Mutating a nanobody against a PerC family regulator

The starting design is a nanobody modelled against a PerC family transcriptional regulator from Escherichia. It sits with its CDR2 along the target's N-terminal strand and against neighboring helices.

Target sequence: MITDKKAEELEQRGLWRRAAARWQELLLNYLQEDDRICIQRRIQHCLKRAKMKSQRATSPQLLASQSMTTCGSAVGE

Starting nanobody: DVQLQASGGGSVQAGGSLRLSCVASQNISSLKSMGWYRQVPGSQRERVALIMGELIALAGSVEGRFTISRDNAKNSIYLQMNNLKPEDSAVYYCRAEGSGSYWGQGTQVTVSS

The two are predicted to dock like this:
Amino acid sequence: MITDKKAEELEQRGLWRRAAARWQELLLNYLQEDDRICIQRRIQHCLKRAKMKSQRATSPQLLASQSMTTCGSAVGE
Amino acid sequence: DVQLQASGGGSVQAGGSLRLSCVASQNISSLKSMGWYRQVPGSQRERVALIMGELIALAGSVEGRFTISRDNAKNSIYLQMNNLKPEDSAVYYCRAEGSGSYWGQGTQVTVSS
């Protein structure tokens, strides 16, 4: 599991593109491969949520399928 | 060189809590990262937690149970370990990354069922 207070505050506020940019900035640090994979998945989730938010005014059912950001096996183990 | 002193280990029943402390000999705000590793005899050390700036990484096996924190004024990091399980029994080591890699002495954690 990887968390970042600044990125998570942006996610909680629905600022998905800004959250994705923060996660991308964190990839500039030297991190283990599992950490990088987790952050990359977090970026993909944020960008998907940004696309769904721009569509939200016409299709609220899309939002119901996206309740939480998860990382792959690194978070699950 | 950075010297690290780990403490707070001990014996506890399953479901109990412990808080580990690691004190550094220099200002920890100048370090790249700090973290906790653990080792069971016959196995390699595994990373339990990492703190690097605002980023925190936790091993999946401790997610939701352990919390890492930092207090720059005390040059310390902490590992709050809640809902402990027998598989958490290990020697816990503090690590710092700066101009090199630095390790503290281990502190034993023993969780009884």
């Amino acid at each position: 599991m990887i968390t970042d207070k600044k990125a998570e505050e942006l996610e909680q506020r629905g600022l998905w593109r800004r959250a994705a940019a923060r996660w991308q900035e964190l990839l500039l640090n030297y991190l283990q491969e599992d950490d990088r994979i987790c952050i990359q998945r977090r970026i993909q989730h944020c960008l998907k949520r940004a696309k769904m938010k721009s569509q939200r005014a016409t299709s609220p059912q899309l939002l119901a399928s996206q309740s939480m950001t998860t990382c792959g096996s690194a978070v699950g183990e | 060189d950075v010297q690290l002193q780990a403490s707070g280990g001990g014996s506890v029943q399953a479901g109990g809590s412990l808080r580990l402390s690691c004190v550094a000999s220099q200002n920890i705000s100048s370090l790249k990262s700090m973290g906790w590793y653990r080792q069971v005899p016959g196995s390699q050390r595994e990373r339990v937690a990492l703190i690097m700036g605002e980023l925190i990484a936790l091993a999946g096996s401790v997610e939701g149970r352990f919390t890492i924190s930092r207090d720059n004024a005390k040059n310390s990091i902490y590992l709050q370990m809640n809902n402990l399980k027998p598989e958490d029994s290990a020697v816990y080591y503090c690590r710092a990354e700066g101009s090199g890699s630095y390790w503290g002495q281990g502190t034993q954690v023993t969780v009884s069922s």

Residues are numbered sequentially along each chain, not by an antibody scheme. In CDR2, I56 and L58 form backbone-to-backbone hydrogen bonds with the target's T3 and M1. Nanobody L55 rests against target I2 and L26, E54 against K6, and M52 against N29 and L31. From the framework, R47 forms a salt bridge with the target's D35, while E63 joins L58 in contacting its M1.

All structures here are predicted, and each mutation's effect is judged from the computed interface rather than measured. Every mutant is made from, and compared with, the baseline, meaning the best design up to that point.

1. What does I56H do in CDR2? The modelled interface deteriorates. Histidine keeps the backbone pairing with the target's T3 and even adds a hydrogen bond to that residue, but elsewhere the nanobody's M52 loses touch with target L31. The extra polar contact may not repay the lost hydrophobic one, and I56 stays.

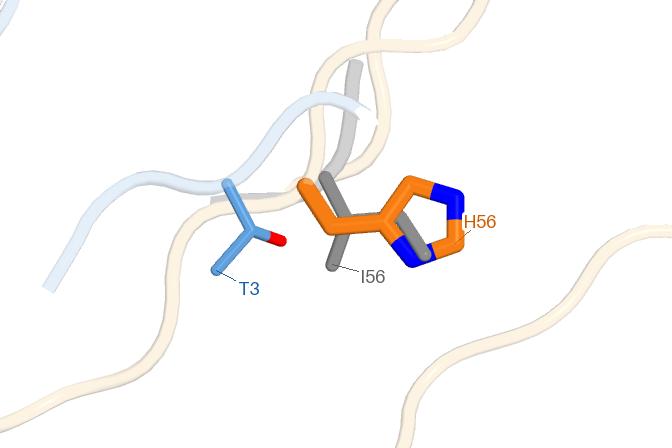
I56H beside the target's T3, with the old side chain in gray, the new one in orange and target residues in blue. Dashes in these pictures mark polar contacts in a single prediction; some don't hold up in repeat predictions, and the text doesn't count them.

2. How does L50I, also in CDR2, fare? It underperforms in silico. Leucine only grazes the target's D35, yet with isoleucine the nanobody can no longer be placed reliably. So faint a contact does not explain this, though branching closer to the backbone may disturb the nanobody's own packing.

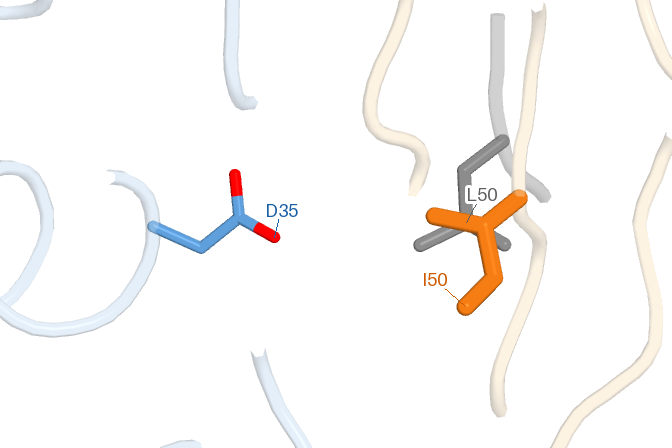
L50I, shown with the target's D35.

3. What happens when L55W, A57G and L58F come together? Predicted affinity decreases sharply, and the binding pose becomes uncertain. In the baseline, L55 contacts the target's I2 and L26, A57 brushes its M1, I2 and D35, and L58 holds its M1. Two larger rings could crowd the site and glycine could loosen the backbone, but these effects cannot be separated.

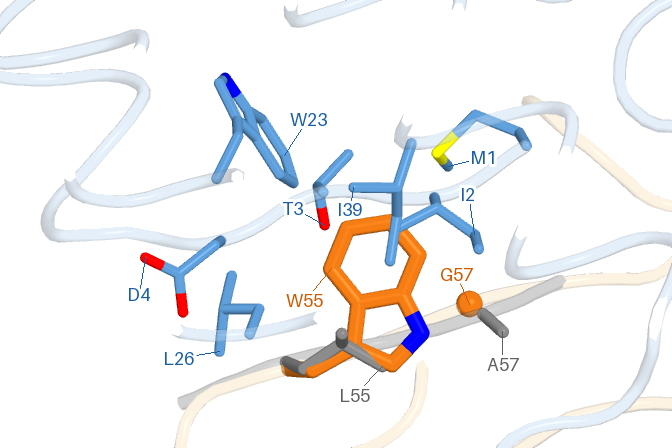
L55W and A57G, with the mutant laid onto the baseline's pose, near target M1, I2, T3, D4, W23, L26 and I39.

4. And L58V on its own? The modelled interface is about as good as before. The shorter valine gives up the packing against the target's M1 but keeps the backbone hydrogen bond to it, suggesting that the main chain does most of the work here. The baseline retains leucine.

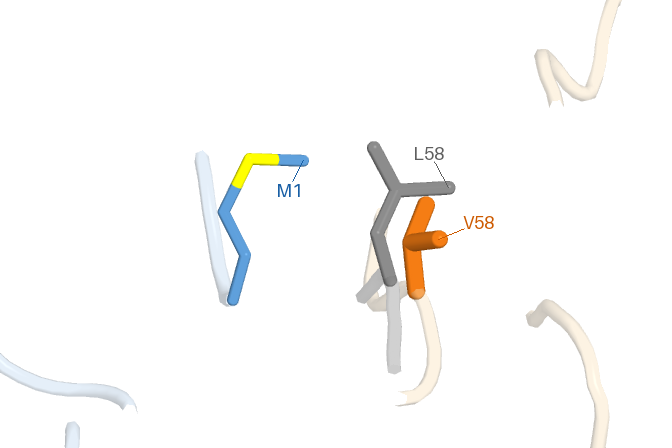
L58V next to the target's M1.

5. What follows from E54I? This mutant underperforms badly in silico. Glutamate lies against the target's K6, whereas isoleucine yields no dependable pose. A nonpolar side chain branched at its first carbon may be a poor partner for this charged patch, although there are no new contacts to check that against.

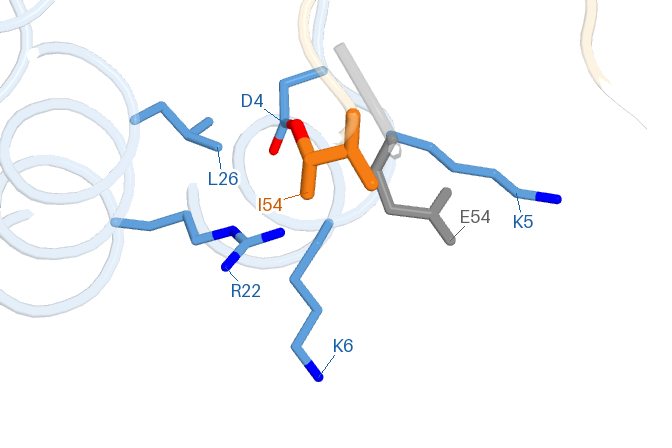
E54I among target D4, K5, K6, R22 and L26.

6. How do M52V, E54D and L55N work in combination? The modelled interface deteriorates greatly, leaving the nanobody's placement in doubt. The original residues contact the target's N29 and L31, its K6, and its I2 and L26, respectively. Shortening two side chains and putting a polar amide beside hydrophobic partners plausibly weakens that fit, but no single mutation can be blamed.

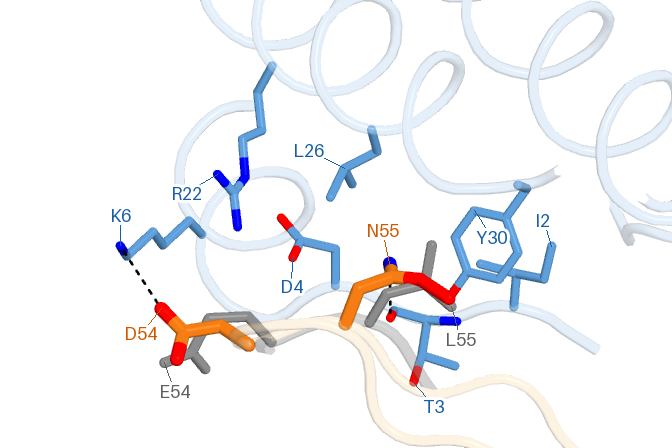
L55N and E54D with target I2, T3, D4, K6, R22, L26 and Y30.

7. Does L55M make a difference? Predicted affinity is essentially unchanged. Methionine, flexible and hydrophobic, meets the target's I2 and L26 just as leucine does. It adds a backbone hydrogen bond to target D4, and the nanobody's E54 now pairs with the backbone of target K5, but these bring no clear gain. The starting design remains the baseline.

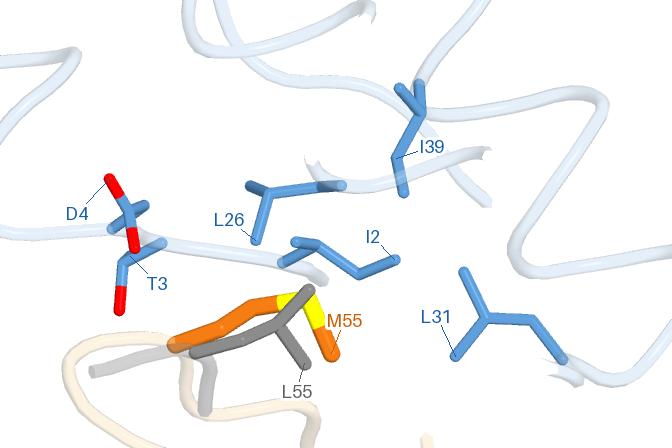
L55M with target I2, T3, D4, L26, L31 and I39.

8. What is the effect of E54Y? The modelled interface improves. Where glutamate contacts only the target's K6, tyrosine lies against both K5 and K6 and makes a backbone-to-backbone hydrogen bond with K5. A similar bond appears with L55M to no benefit, so the likelier source of the gain is the broad ring covering the lysines' carbon chains. E54Y enters the baseline.

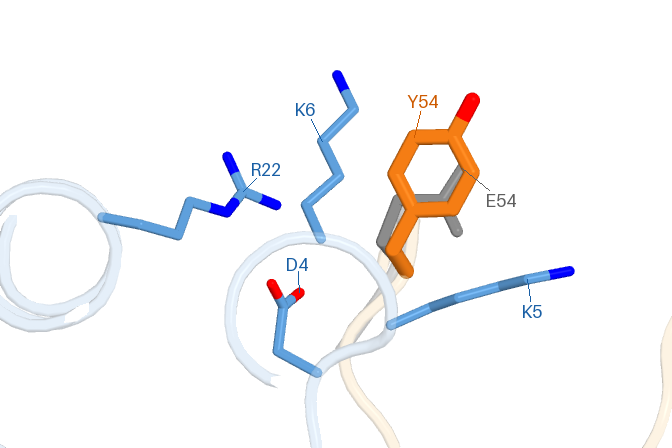
E54Y beside target D4, K5, K6 and R22.

9. What if the same position takes Y54D? Predicted affinity decreases steeply. Aspartate keeps the backbone bond to the target's K5, still touches both lysines and gains a salt bridge with K6, but it also brings negative charge close to target D4. Repulsion and the loss of the ring probably outweigh the new ion pair, so tyrosine stays.

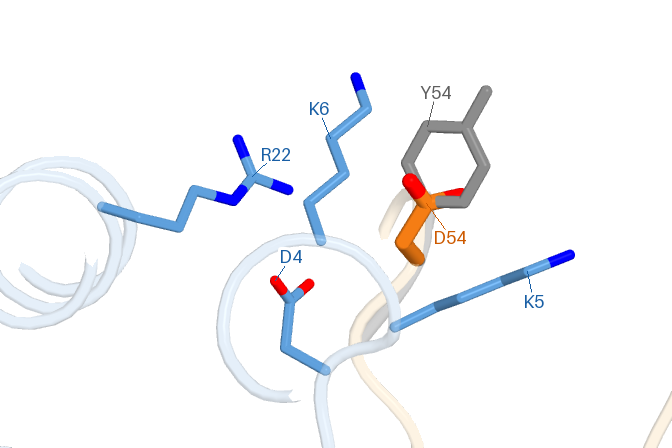
Y54D beside target D4, K5, K6 and R22.

10. How does the nanobody respond to L58I with E97D and S99R in CDR3? The mutant outperforms the baseline in silico. Isoleucine preserves both the backbone bond and the packing with the target's M1, and framework R47 gains contact with target Q32. Neither CDR3 position touches the target consistently, before or after. The contacts do not reveal which mutation helps, and all three are carried forward.

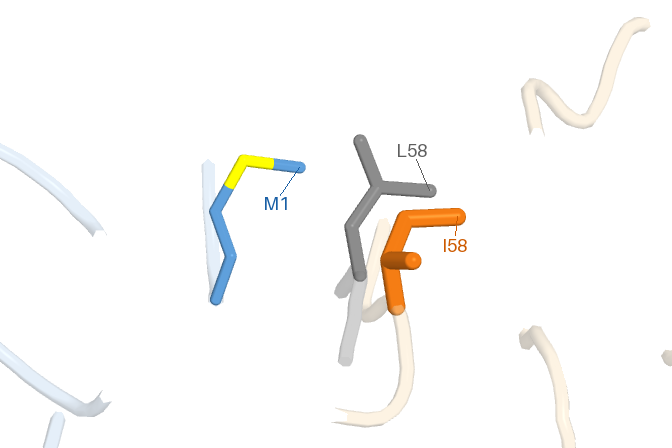
L58I next to the target's M1.

11. What about Y54P? The modelled interface deteriorates markedly. The backbone bond to the target's K5 survives, but proline lies against D4 and K6 instead of K5 and K6. Its small ring probably cannot cover the lysines as tyrosine does, and it may also constrain the loop.

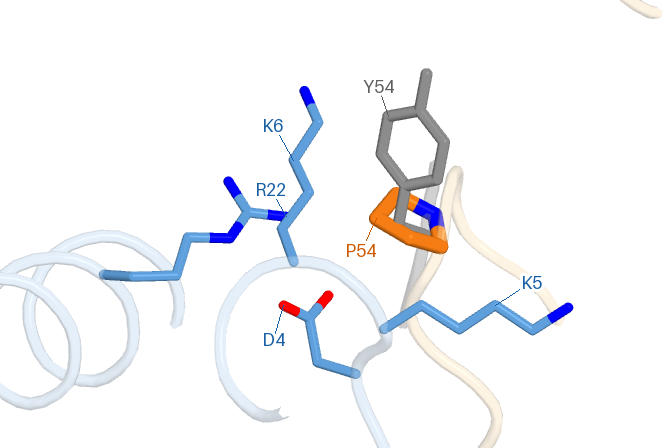
Y54P among target D4, K5, K6 and R22.

12. Where does L55V leave the design? Far behind the baseline in silico. In the current baseline, L55 contacts the target's I2 and L26 and makes a backbone hydrogen bond to D4. Valine still touches all of these residues but loses the bond. Since methionine is tolerated here, hydrophobicity seems to need enough reach to go with it.

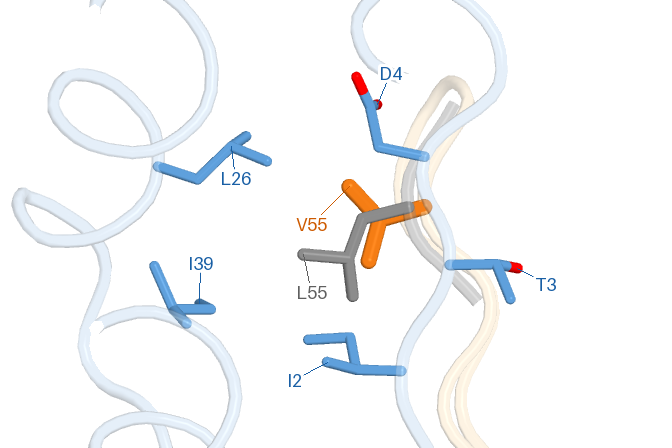
L55V with target I2, T3, D4, L26 and I39.

13. What comes of L50V? Predicted affinity decreases by a wide margin. Leucine now just skims the target's L31, and valine makes no lasting contact at all. That small loss hardly accounts for the result. Together with L50I, it suggests that the nanobody needs leucine's shape here to support its binding surface.

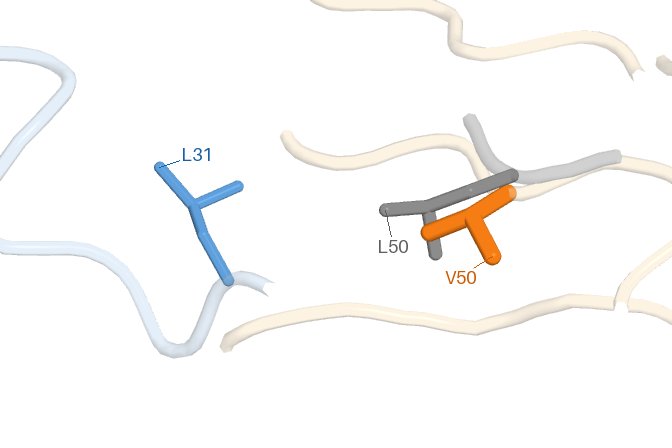
L50V, shown with the target's L31.

14. What do Y54H, I56V and I58Q do together? They underperform heavily in silico. The backbone bonds to the target's K5, T3 and M1 all persist, and glutamine still lies against M1, but histidine covers only K6 and no longer K5. Backbone pairing alone is apparently insufficient, though each mutation's share of the loss is unknown.

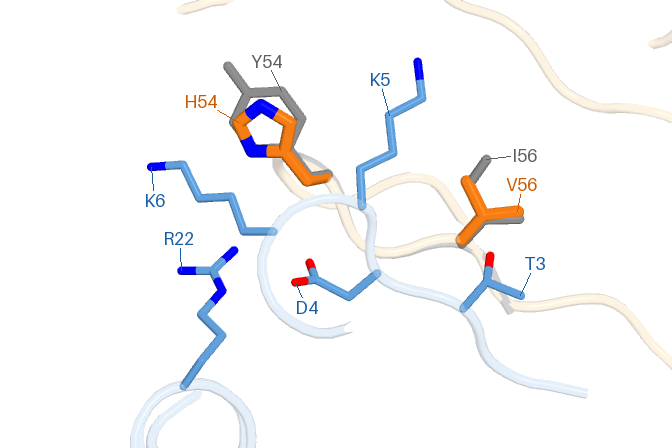
Y54H and I56V with target T3, D4, K5, K6 and R22.

15. How does L55F compare? Predicted affinity increases. Phenylalanine keeps leucine's contacts with the target's I2 and L26 and the backbone bond to D4, while also reaching W23 and I39. In CDR1, the nanobody's K32 gains contact with target N29. The ring appears to fill a hydrophobic pocket that leucine only partly occupies. The still larger tryptophan, tried only alongside other mutations, says little about the pocket's limit. L55F joins the baseline.

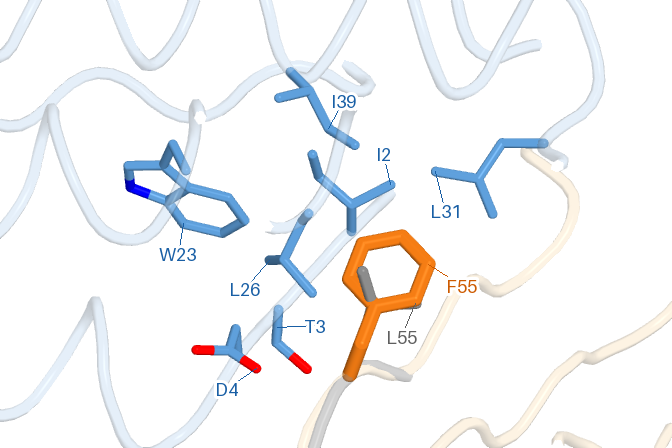
L55F with target I2, T3, D4, W23, L26, L31 and I39.

16. What results from combining Y54D, F55L and I58Y? The modelled interface deteriorates severely. Aspartate again forms a salt bridge with the target's K6 while sitting near the like charge of D4, and leucine gives up target W23 and I39. Tyrosine at 58 keeps the contacts with target M1, and the nanobody's A57 settles against target I2. Earlier single mutants make the first two mutations likely causes, leaving the effect of I58Y unresolved. None is kept.

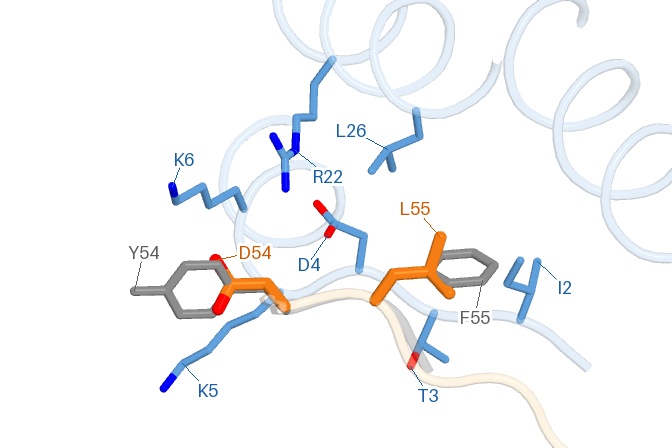
F55L and Y54D with target I2, T3, D4, K5, K6, R22 and L26.

The best design overall is the mutant from step 15, carrying E54Y, L55F, L58I, E97D and S99R. It far outperforms the starting nanobody in silico, and its interface is predicted with confidence.

Final nanobody: DVQLQASGGGSVQAGGSLRLSCVASQNISSLKSMGWYRQVPGSQRERVALIMGYFIAIAGSVEGRFTISRDNAKNSIYLQMNNLKPEDSAVYYCRADGRGSYWGQGTQVTVSS

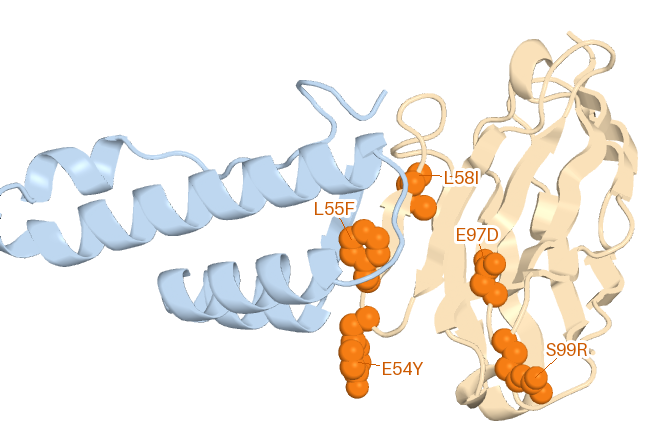
The whole final complex, with the target in pale blue, the nanobody in pale orange and the side chains that differ from the start as orange spheres.

The predictions favor a binder that pairs its backbone with the target's N-terminus, through nanobody positions 54, 55, 56 and 58, and adds well-fitted side chains. The clearest preferences are tyrosine at 54, across the target's K5 and K6, and phenylalanine at 55, among its I2, W23, L26 and I39. Position 56 does better with isoleucine than histidine, while 58 accepts leucine, valine or, in the combination tested, isoleucine. Around this core, the final model has M52 against target N29 and L31, K32 against N29, E63 against M1, and R47 touching Q32 and bridging to D35.

The predictions disfavor aspartate, proline or isoleucine at 54, a short side chain such as valine at 55, and isoleucine or valine in place of L50. They also caution against trading a close side-chain fit for an extra hydrogen bond or salt bridge, especially when that puts a negative charge beside the target's D4.